Q: What is the target, and where does the binder sit?

A: It is a hemerythrin domain-containing protein from Chitinophagaceae, possibly a single domain. The site is a helical surface flanked by loops near both ends of the chain. All structures and outcomes here come from computation, not measurement.

Q: The target sequence is MKKITPLKRSKHLVVLSRDHHQGLLVVWKLRQGLANHVAADTLLAFLRHEFRHHLEPHFQIEENQLFGALPADDALKLTAEAQHSQLRHLAREAGKIPEGGENIQENGYKLAEAFAMLLDDHIRFEERILFPHLEKMLTESQLEAIGAQLESEHALTQEVPWQQPFWLRK

The starting 72-residue minibinder is SELAELEERLMESFFVKYFEELDLDAFSDIFDGLYDIIQDVVEDAAGDGSSEEDIVKEVSKKFKKLLKKFND

Modelled complex:
């Protein structure tokens, strides 16, 4: 039986962990849409919406304010950067699937599945591996300075909700 | 629809209240349970005309039972 546990995260990084909870909700919604056989063009539009308004700003904050604190050749940072790059790639590919073309449902479902899987893996990698690594590598003073910048940039982001709750069961 | 809008509001309200401070490993299982509770309670209430206040109380009651299950 899993035990309910509070988030164990430096207070200076917690704003990013809250973003990760929202990202897991995106994964869950995509998986619900796939399970409910929601039209692939709706799933791809949702994916692109969440990426543009919520995920890309989150990735930029991490890249601009957090990853620079690690050495250029840090293997865990490089892994996270590669995952960001691949998620950007999948979001771009979601915009290229032709409307009304043959195999749009099959190709769109494959893309939504791949995006959901990679996003889930990426969030868990950051929470389980990268963020603990950062907390060990950095002093409290360094984390405090980073935390102030993270809060400042995060305060500039805006929530843009998606209006069609396709993830609800009929 | 009115039911879908209520379900979304309940999901958001309980998410803000309970989920932003949870460890990642617990999140997915508890959230799935919350969503199932909300759908079941709202469906039942549509059949018997329960108020939104009564729906919130019933969801809260069932969710607290779910949370106790995870702590045992």
């Amino acid at each position: 039986m899993k035990k309910i546990t509070p988030l164990k995260r430096s207070k200076h990084l917690v704003v990013l962990s809250r973003d990760h909870h929202q990202g897991l909700l995106v994964v869950w919604k995509l998986r619900q849409g796939l399970a409910n056989h929601v039209a692939a063009d709706t799933l791809l539009a949702f994916l692109r919406h969440e990426f543009r308004h919520h995920l890309e700003p989150h990735f930029q904050i991490e890249e601009n304010q957090l990853f620079g604190a690690l050495p250029a050749d840090d293997a865990l940072k490089l892994t996270a950067e590669a995952q960001h790059s691949q998620l950007r790639h999948l979001a771009r590919e979601a915009g290229k699937i032709p409307e009304g073309g043959e195999n749009i449902q099959e190709n769109g479902y494959k893309l939504a599945e791949a995006f959901a899987m990679l996003l889930d893996d990426h969030i868990r990698f950051e929470e389980r591996i990268l963020f603990p690594h950062l907390e060990k590598m950095l002093t409290e003073s360094q984390l405090e300075a980073i935390g102030a910048q993270l809060e400042s940039e995060h305060a500039l982001t805006q929530e843009v909700p998606w209006q069609q709750p396709f993830w609800l069961r009929k | 629809s009115e039911l879908a809008e209520l379900e979304e509001r309940l999901m958001e309200s309980f998410f803000v209240k309970y989920f932003e401070e949870l460890d990642l490993d617990a999140f997915s299982d508890i959230f799935d349970g919350l969503y199932d509770i909300i759908q079941d309670v709202v469906e039942d209430a549509a059949g018997d005309g329960s108020s939104e206040e009564d729906i919130v109380k019933e969801v809260s009651k069932k969710f607290k039972k779910l949370l106790k299950k995870f702590n045992d």

What does E8W/F19Q/E20T do to this binder?

A: Glu8 hydrogen-bonds to target Trp167, Phe19 grazes target His21, and Glu20 makes a backbone hydrogen bond to that histidine. Predicted affinity is lower. No reliable pose emerges, so the cause is unclear.

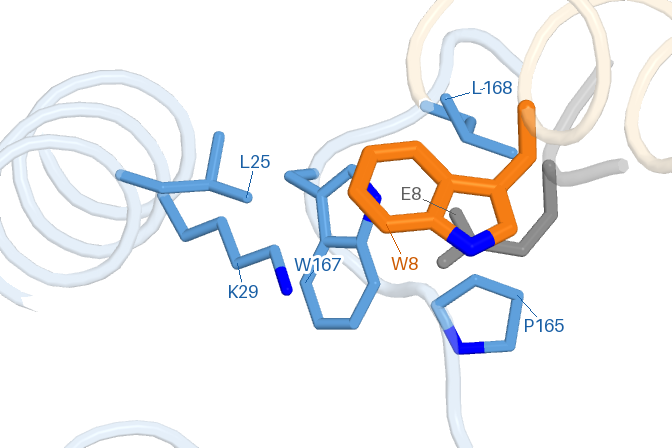
E8W near target Pro165 and Trp167, with the old side chain gray, the new orange and the target blue. Throughout, dashed lines are the polar contacts of just the one model drawn; some don't hold up in repeat predictions, and the text doesn't count them.

Q: What about F19Y alone?

A: Phe19 only brushes target His21. Tyrosine is expected to reduce affinity. The pose is uncertain, leaving the added hydroxyl's effect unexplained.

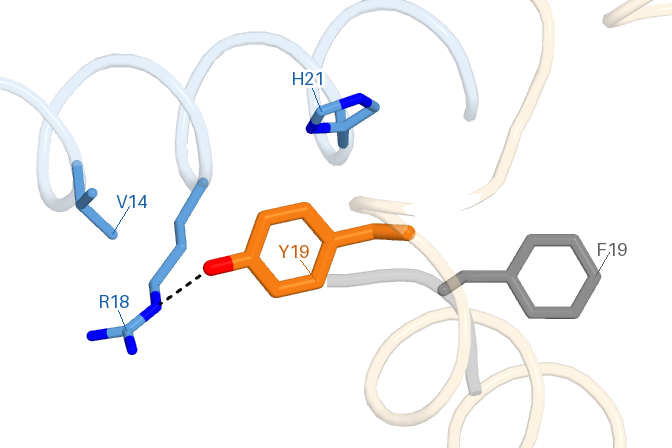
F19Y beside target Val14, Arg18 and His21.

Q: And F15Y/E20F?

A: Phe15 lies against target His21 and Gln22, and Glu20 has its backbone bond to His21. Predicted affinity is much lower, with no trustworthy pose. Bulkier side chains may crowd this patch.

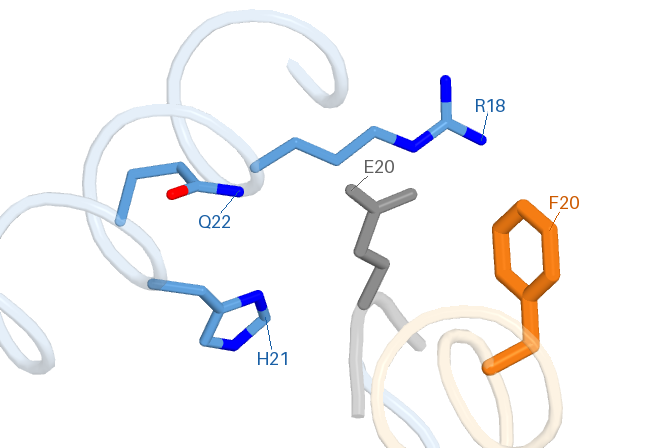
E20F, overlaid on the earlier pose, near target Arg18, His21 and Gln22.

Q: How does D29F fare?

A: Asp29 makes marginal contact with target Lys2. The mutation is predicted to destabilize the complex greatly. Placement is uncertain, but a negative charge near that lysine may matter.

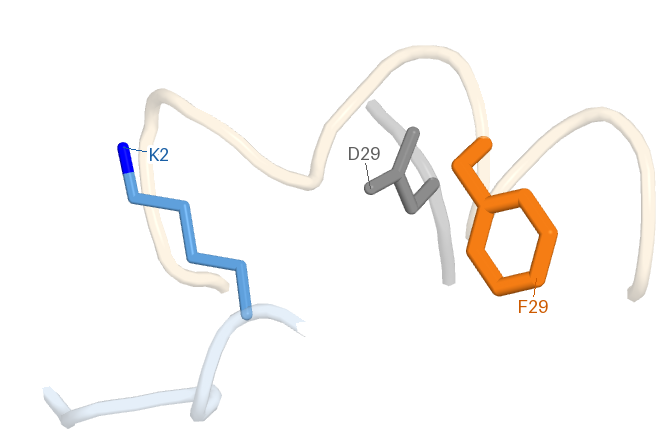
D29F beside target Lys2.

Q: What happens with D25Y/D32M?

A: Asp25 forms salt bridges with target Arg124 and Arg128 and a backbone bond to target Lys2; Asp32 hydrogen-bonds to target Trp28. Predicted affinity is far lower, without a dependable pose. Neither replacement can form a salt bridge, which may contribute.

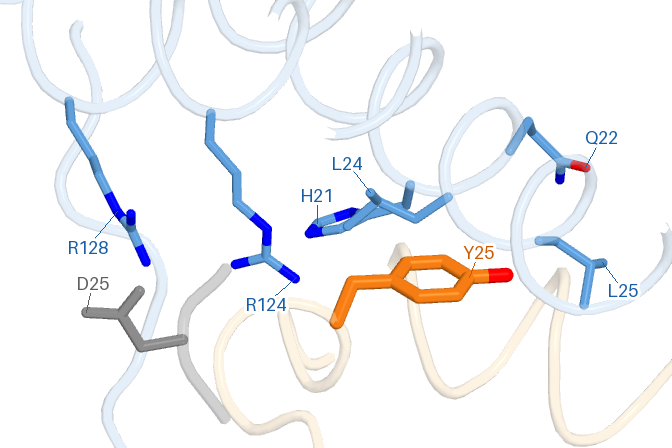
D25Y, overlaid on the earlier pose, near target Arg124 and Arg128.

Q: And D29Y/N71Y?

A: Asp29 skims target Lys2, while Asn71 rests on target Ile4. The pair is expected to reduce affinity. The binder cannot be placed confidently, and the two effects cannot be separated.

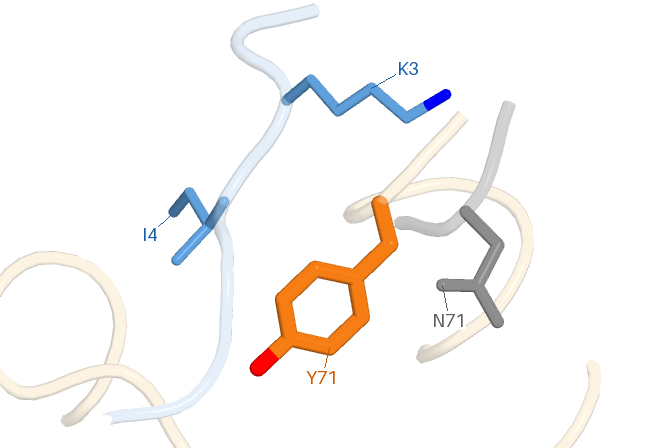
N71Y near target Lys3 and Ile4.

Q: What about a small residue, D29A?

A: This trims the aspartate near target Lys2. Predicted affinity is lower, again with an uncertain pose. Since alanine adds no bulk, crowding alone seems an unlikely explanation at this position.

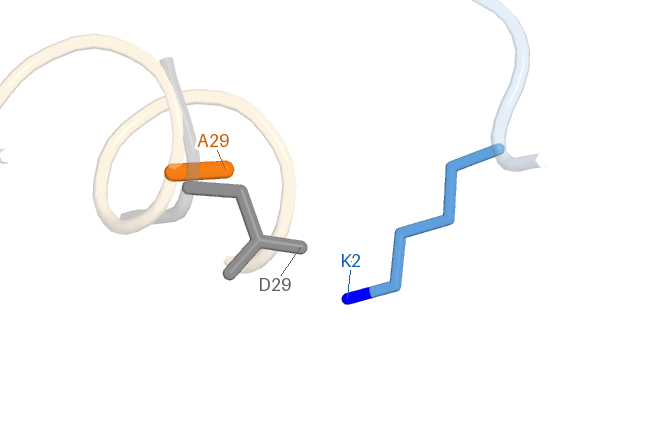
D29A, overlaid on the earlier pose, beside target Lys2.

Q: And D29R?

A: This reverses the charge beside target Lys2 and is predicted to destabilize the complex severely. No pose is reliable, but every replacement here removes a negative charge, suggesting that charge helps.

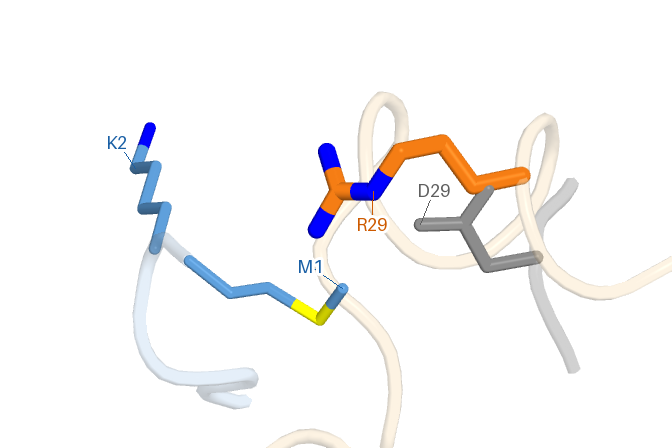
D29R near target Met1 and Lys2.

Q: What does F31M do?

A: Phe31, in the binder's second helix, presses against target Leu25 and Trp28. Predicted affinity is higher, and this becomes the working design. Met31 keeps the Trp28 contact, while binder Phe15 and Phe27 now reach target Leu25. Contacts with target Thr5 and Arg169, from binder Asp23 and Gln39, disappear. Flexible methionine may let the neighboring rings settle closer.

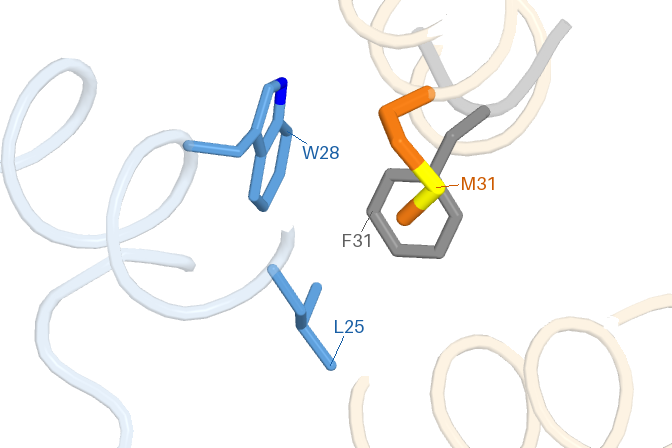
F31M against target Leu25 and Trp28.

Q: From there, what about F15N/L24W/F27L?

A: Phe15 touches target His21, Gln22 and Leu25, and Phe27 touches target Leu24 and Leu25. Binder Leu24 meets target Glu127 and makes a backbone bond to target Arg124. The variant is expected to reduce affinity sharply. No convincing pose remains; reshaping three hydrophobic residues plausibly spoils the central fit.

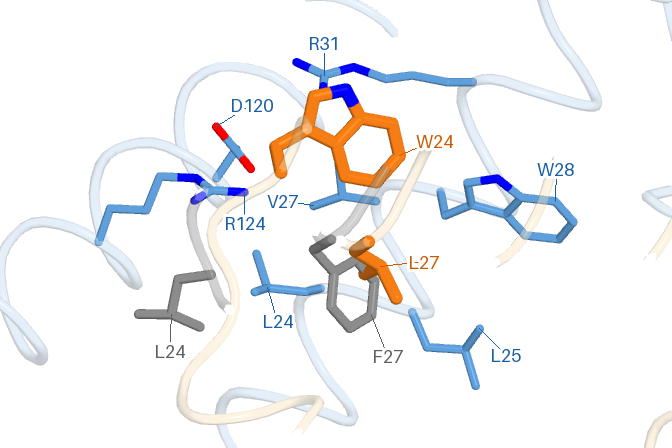
L24W and F27L, overlaid on the earlier pose, near target Leu24, Leu25 and Arg124.

Q: And F19W/D36N?

A: Phe19 now lies along target Ser17, Arg18 and His21; Asp36 has no consistent target contact. Predicted affinity is much higher, so both mutations enter the working design. Trp19 keeps those contacts and adds target Val14, while Asn36 stays uninvolved. The larger ring probably covers more of the helix, though its contribution is not isolated.

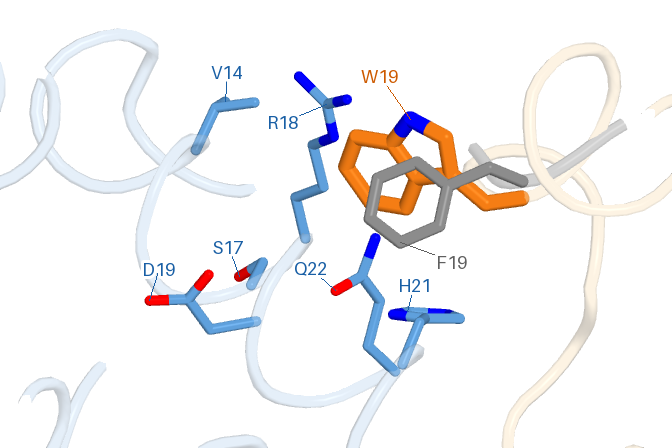
F19W along target Val14, Ser17, Arg18 and His21.

Q: How does L22Y/F70W/D72S compare?

A: Leu22, in a binder loop, makes a backbone bond to target His21. Phe70 and Asp72 graze target Lys3 and Met1, respectively. The variant is predicted to destabilize the complex substantially. Tyr22 loses the bond, Trp70 and Ser72 find no lasting partner, and binder Glu8 leaves target Pro165. A shifted loop may be partly responsible.

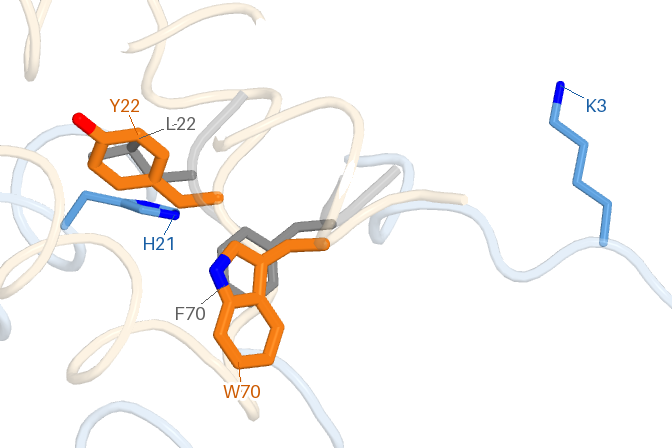
F70W and L22Y with target Lys3 and His21.

Q: What about E8N/F27H?

A: Glu8 contacts target Pro165 and hydrogen-bonds to target Trp167; Phe27 covers target His21, Leu24 and Leu25. Predicted affinity is far lower. Asn8 touches target Pro165 and Leu168 but lacks the bond, His27 loses target Leu25, and binder Leu22 loses its backbone bond. Polar histidine may suit the leucine patch poorly.

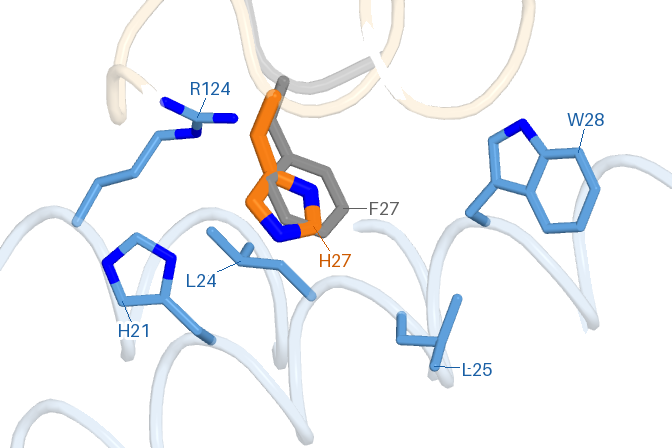
F27H near target His21, Leu24 and Leu25.

Q: And E8N/V16N/A46L?

A: Glu8 has those same partners, while Val16 and Ala46 have no regular target contacts. This variant is expected to enhance affinity and becomes the working design. Asn8 touches target Pro165 and hydrogen-bonds to target Trp167, Asn16 brushes target Gln22, and Leu46 makes no steady contact. These contacts do not explain the gain, but Asn8 appears tolerable, casting suspicion on F27H in the previous variant.

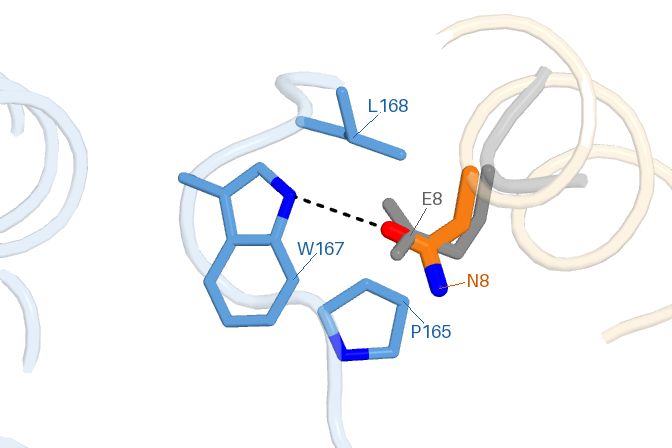
E8N beside target Pro165, Trp167 and Leu168.

Q: What does D32T do?

A: Asp32 hydrogen-bonds to target Trp28. Predicted affinity is essentially unchanged, and the working design stays. Threonine keeps the bond, suggesting a hydroxyl can stand in for the charged group.

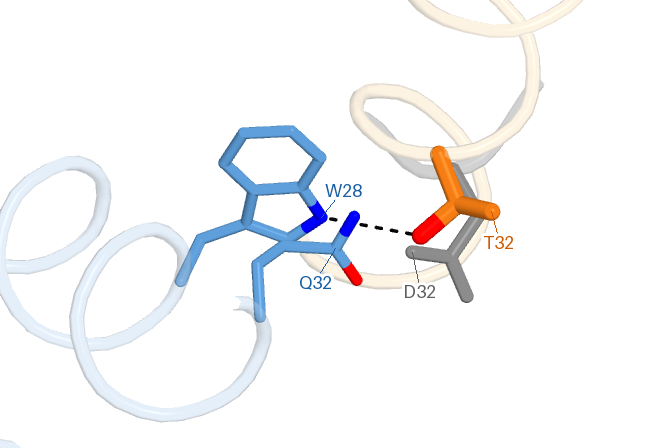
D32T near target Trp28 and Gln32.

Q: And S28E?

A: Ser28 now only skims target Trp28. Predicted affinity is about the same, so serine stays. Glu28 leans on that tryptophan and forms a salt bridge with target Arg31; the cost of shedding water may offset these contacts.

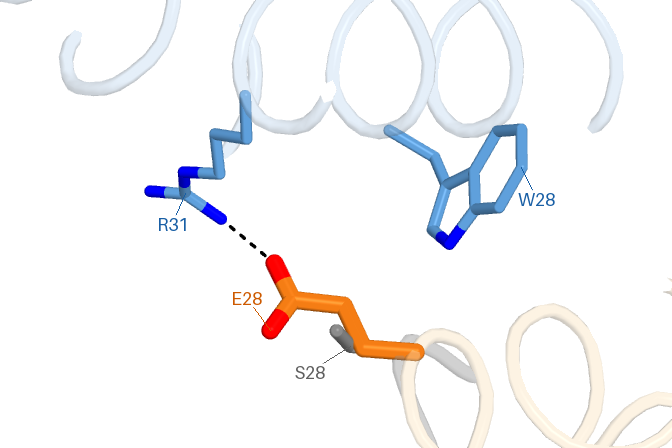
S28E with target Trp28 and Arg31.

Q: What about D25N/F27Y/S28Q?

A: Asp25 pairs with target Arg128, Phe27 covers target His21, Leu24 and Leu25, and Ser28 grazes target Trp28. The combination is expected to reduce affinity greatly. Asn25 loses the salt bridge, and Gln28 rests on the tryptophan. Tyr27 hydrogen-bonds to the backbone of target His21 and Leu25 but no longer nestles against the latter, and binder Leu22 loses its backbone bond. The new bonds apparently cannot repay the losses.

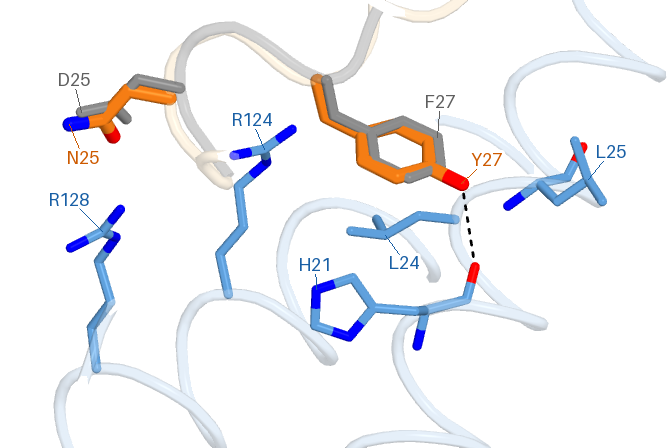
F27Y and D25N near target His21, Leu25, Arg124 and Arg128.

Q: And M11Y/W19Y/F27W?

A: Met11 touches target Trp28, Trp19 spans target Val14, Ser17, Arg18 and His21, and Phe27 covers its usual patch. Predicted affinity is much lower. Tyr11 adds target Leu25, but Tyr19 keeps only target Arg18 and His21, and Trp27 only target Leu24. Binder Leu22 again loses its bond. New polar links to target Gln22 and Arg169 seemingly cannot make up for poorer central packing.

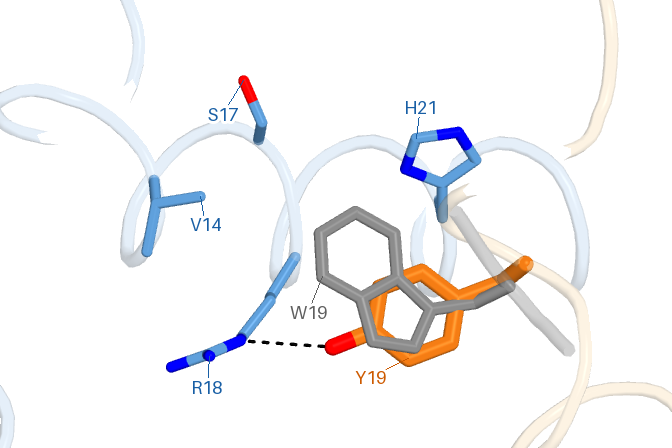
W19Y beside target Val14, Ser17, Arg18 and His21.

Q: Which design comes out best overall?

A: The one carrying E8N/V16N/F19W/F31M/D36N/A46L, with a confidently modelled interface and far higher predicted affinity than the start.

Its sequence is SELAELENRLMESFFNKYWEELDLDAFSDIMDGLYNIIQDVVEDALGDGSSEEDIVKEVSKKFKKLLKKFND

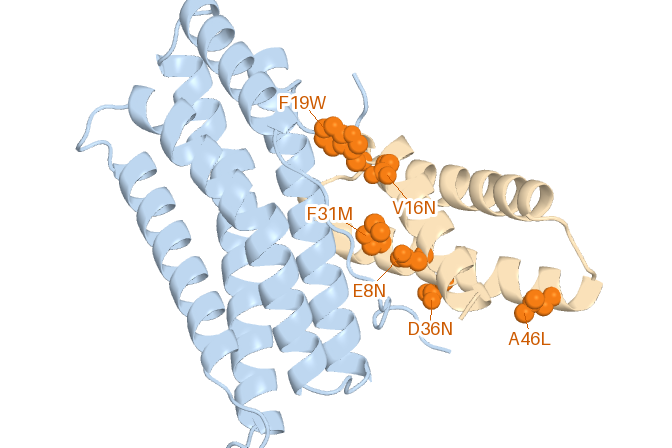
The final complex, with the target pale blue, the binder pale orange and mutated side chains as orange spheres.

Q: What does this target want from a binder?

A: The predictions favor hydrophobic coverage of the target helix running from Val14 to Trp28. On the binder, that means tryptophan at 19, phenylalanines at 15 and 27 around target His21 and Leu25, and methionines at 11 and 31 with Tyr35 against target Trp28. Around this core they favor an acid at binder 25 facing target Arg128, hydrogen-bonding side chains at 8 and 32 for target Trp167 and Trp28, and the backbone bond from binder Leu22 to target His21.

They disfavor replacing binder Asp29, despite its faint contact. Every variant altering binder Phe15, Asp25 or Phe27 also has much lower predicted affinity, though each includes other mutations. Extra contacts alone, as with Glu28, need not improve predicted binding.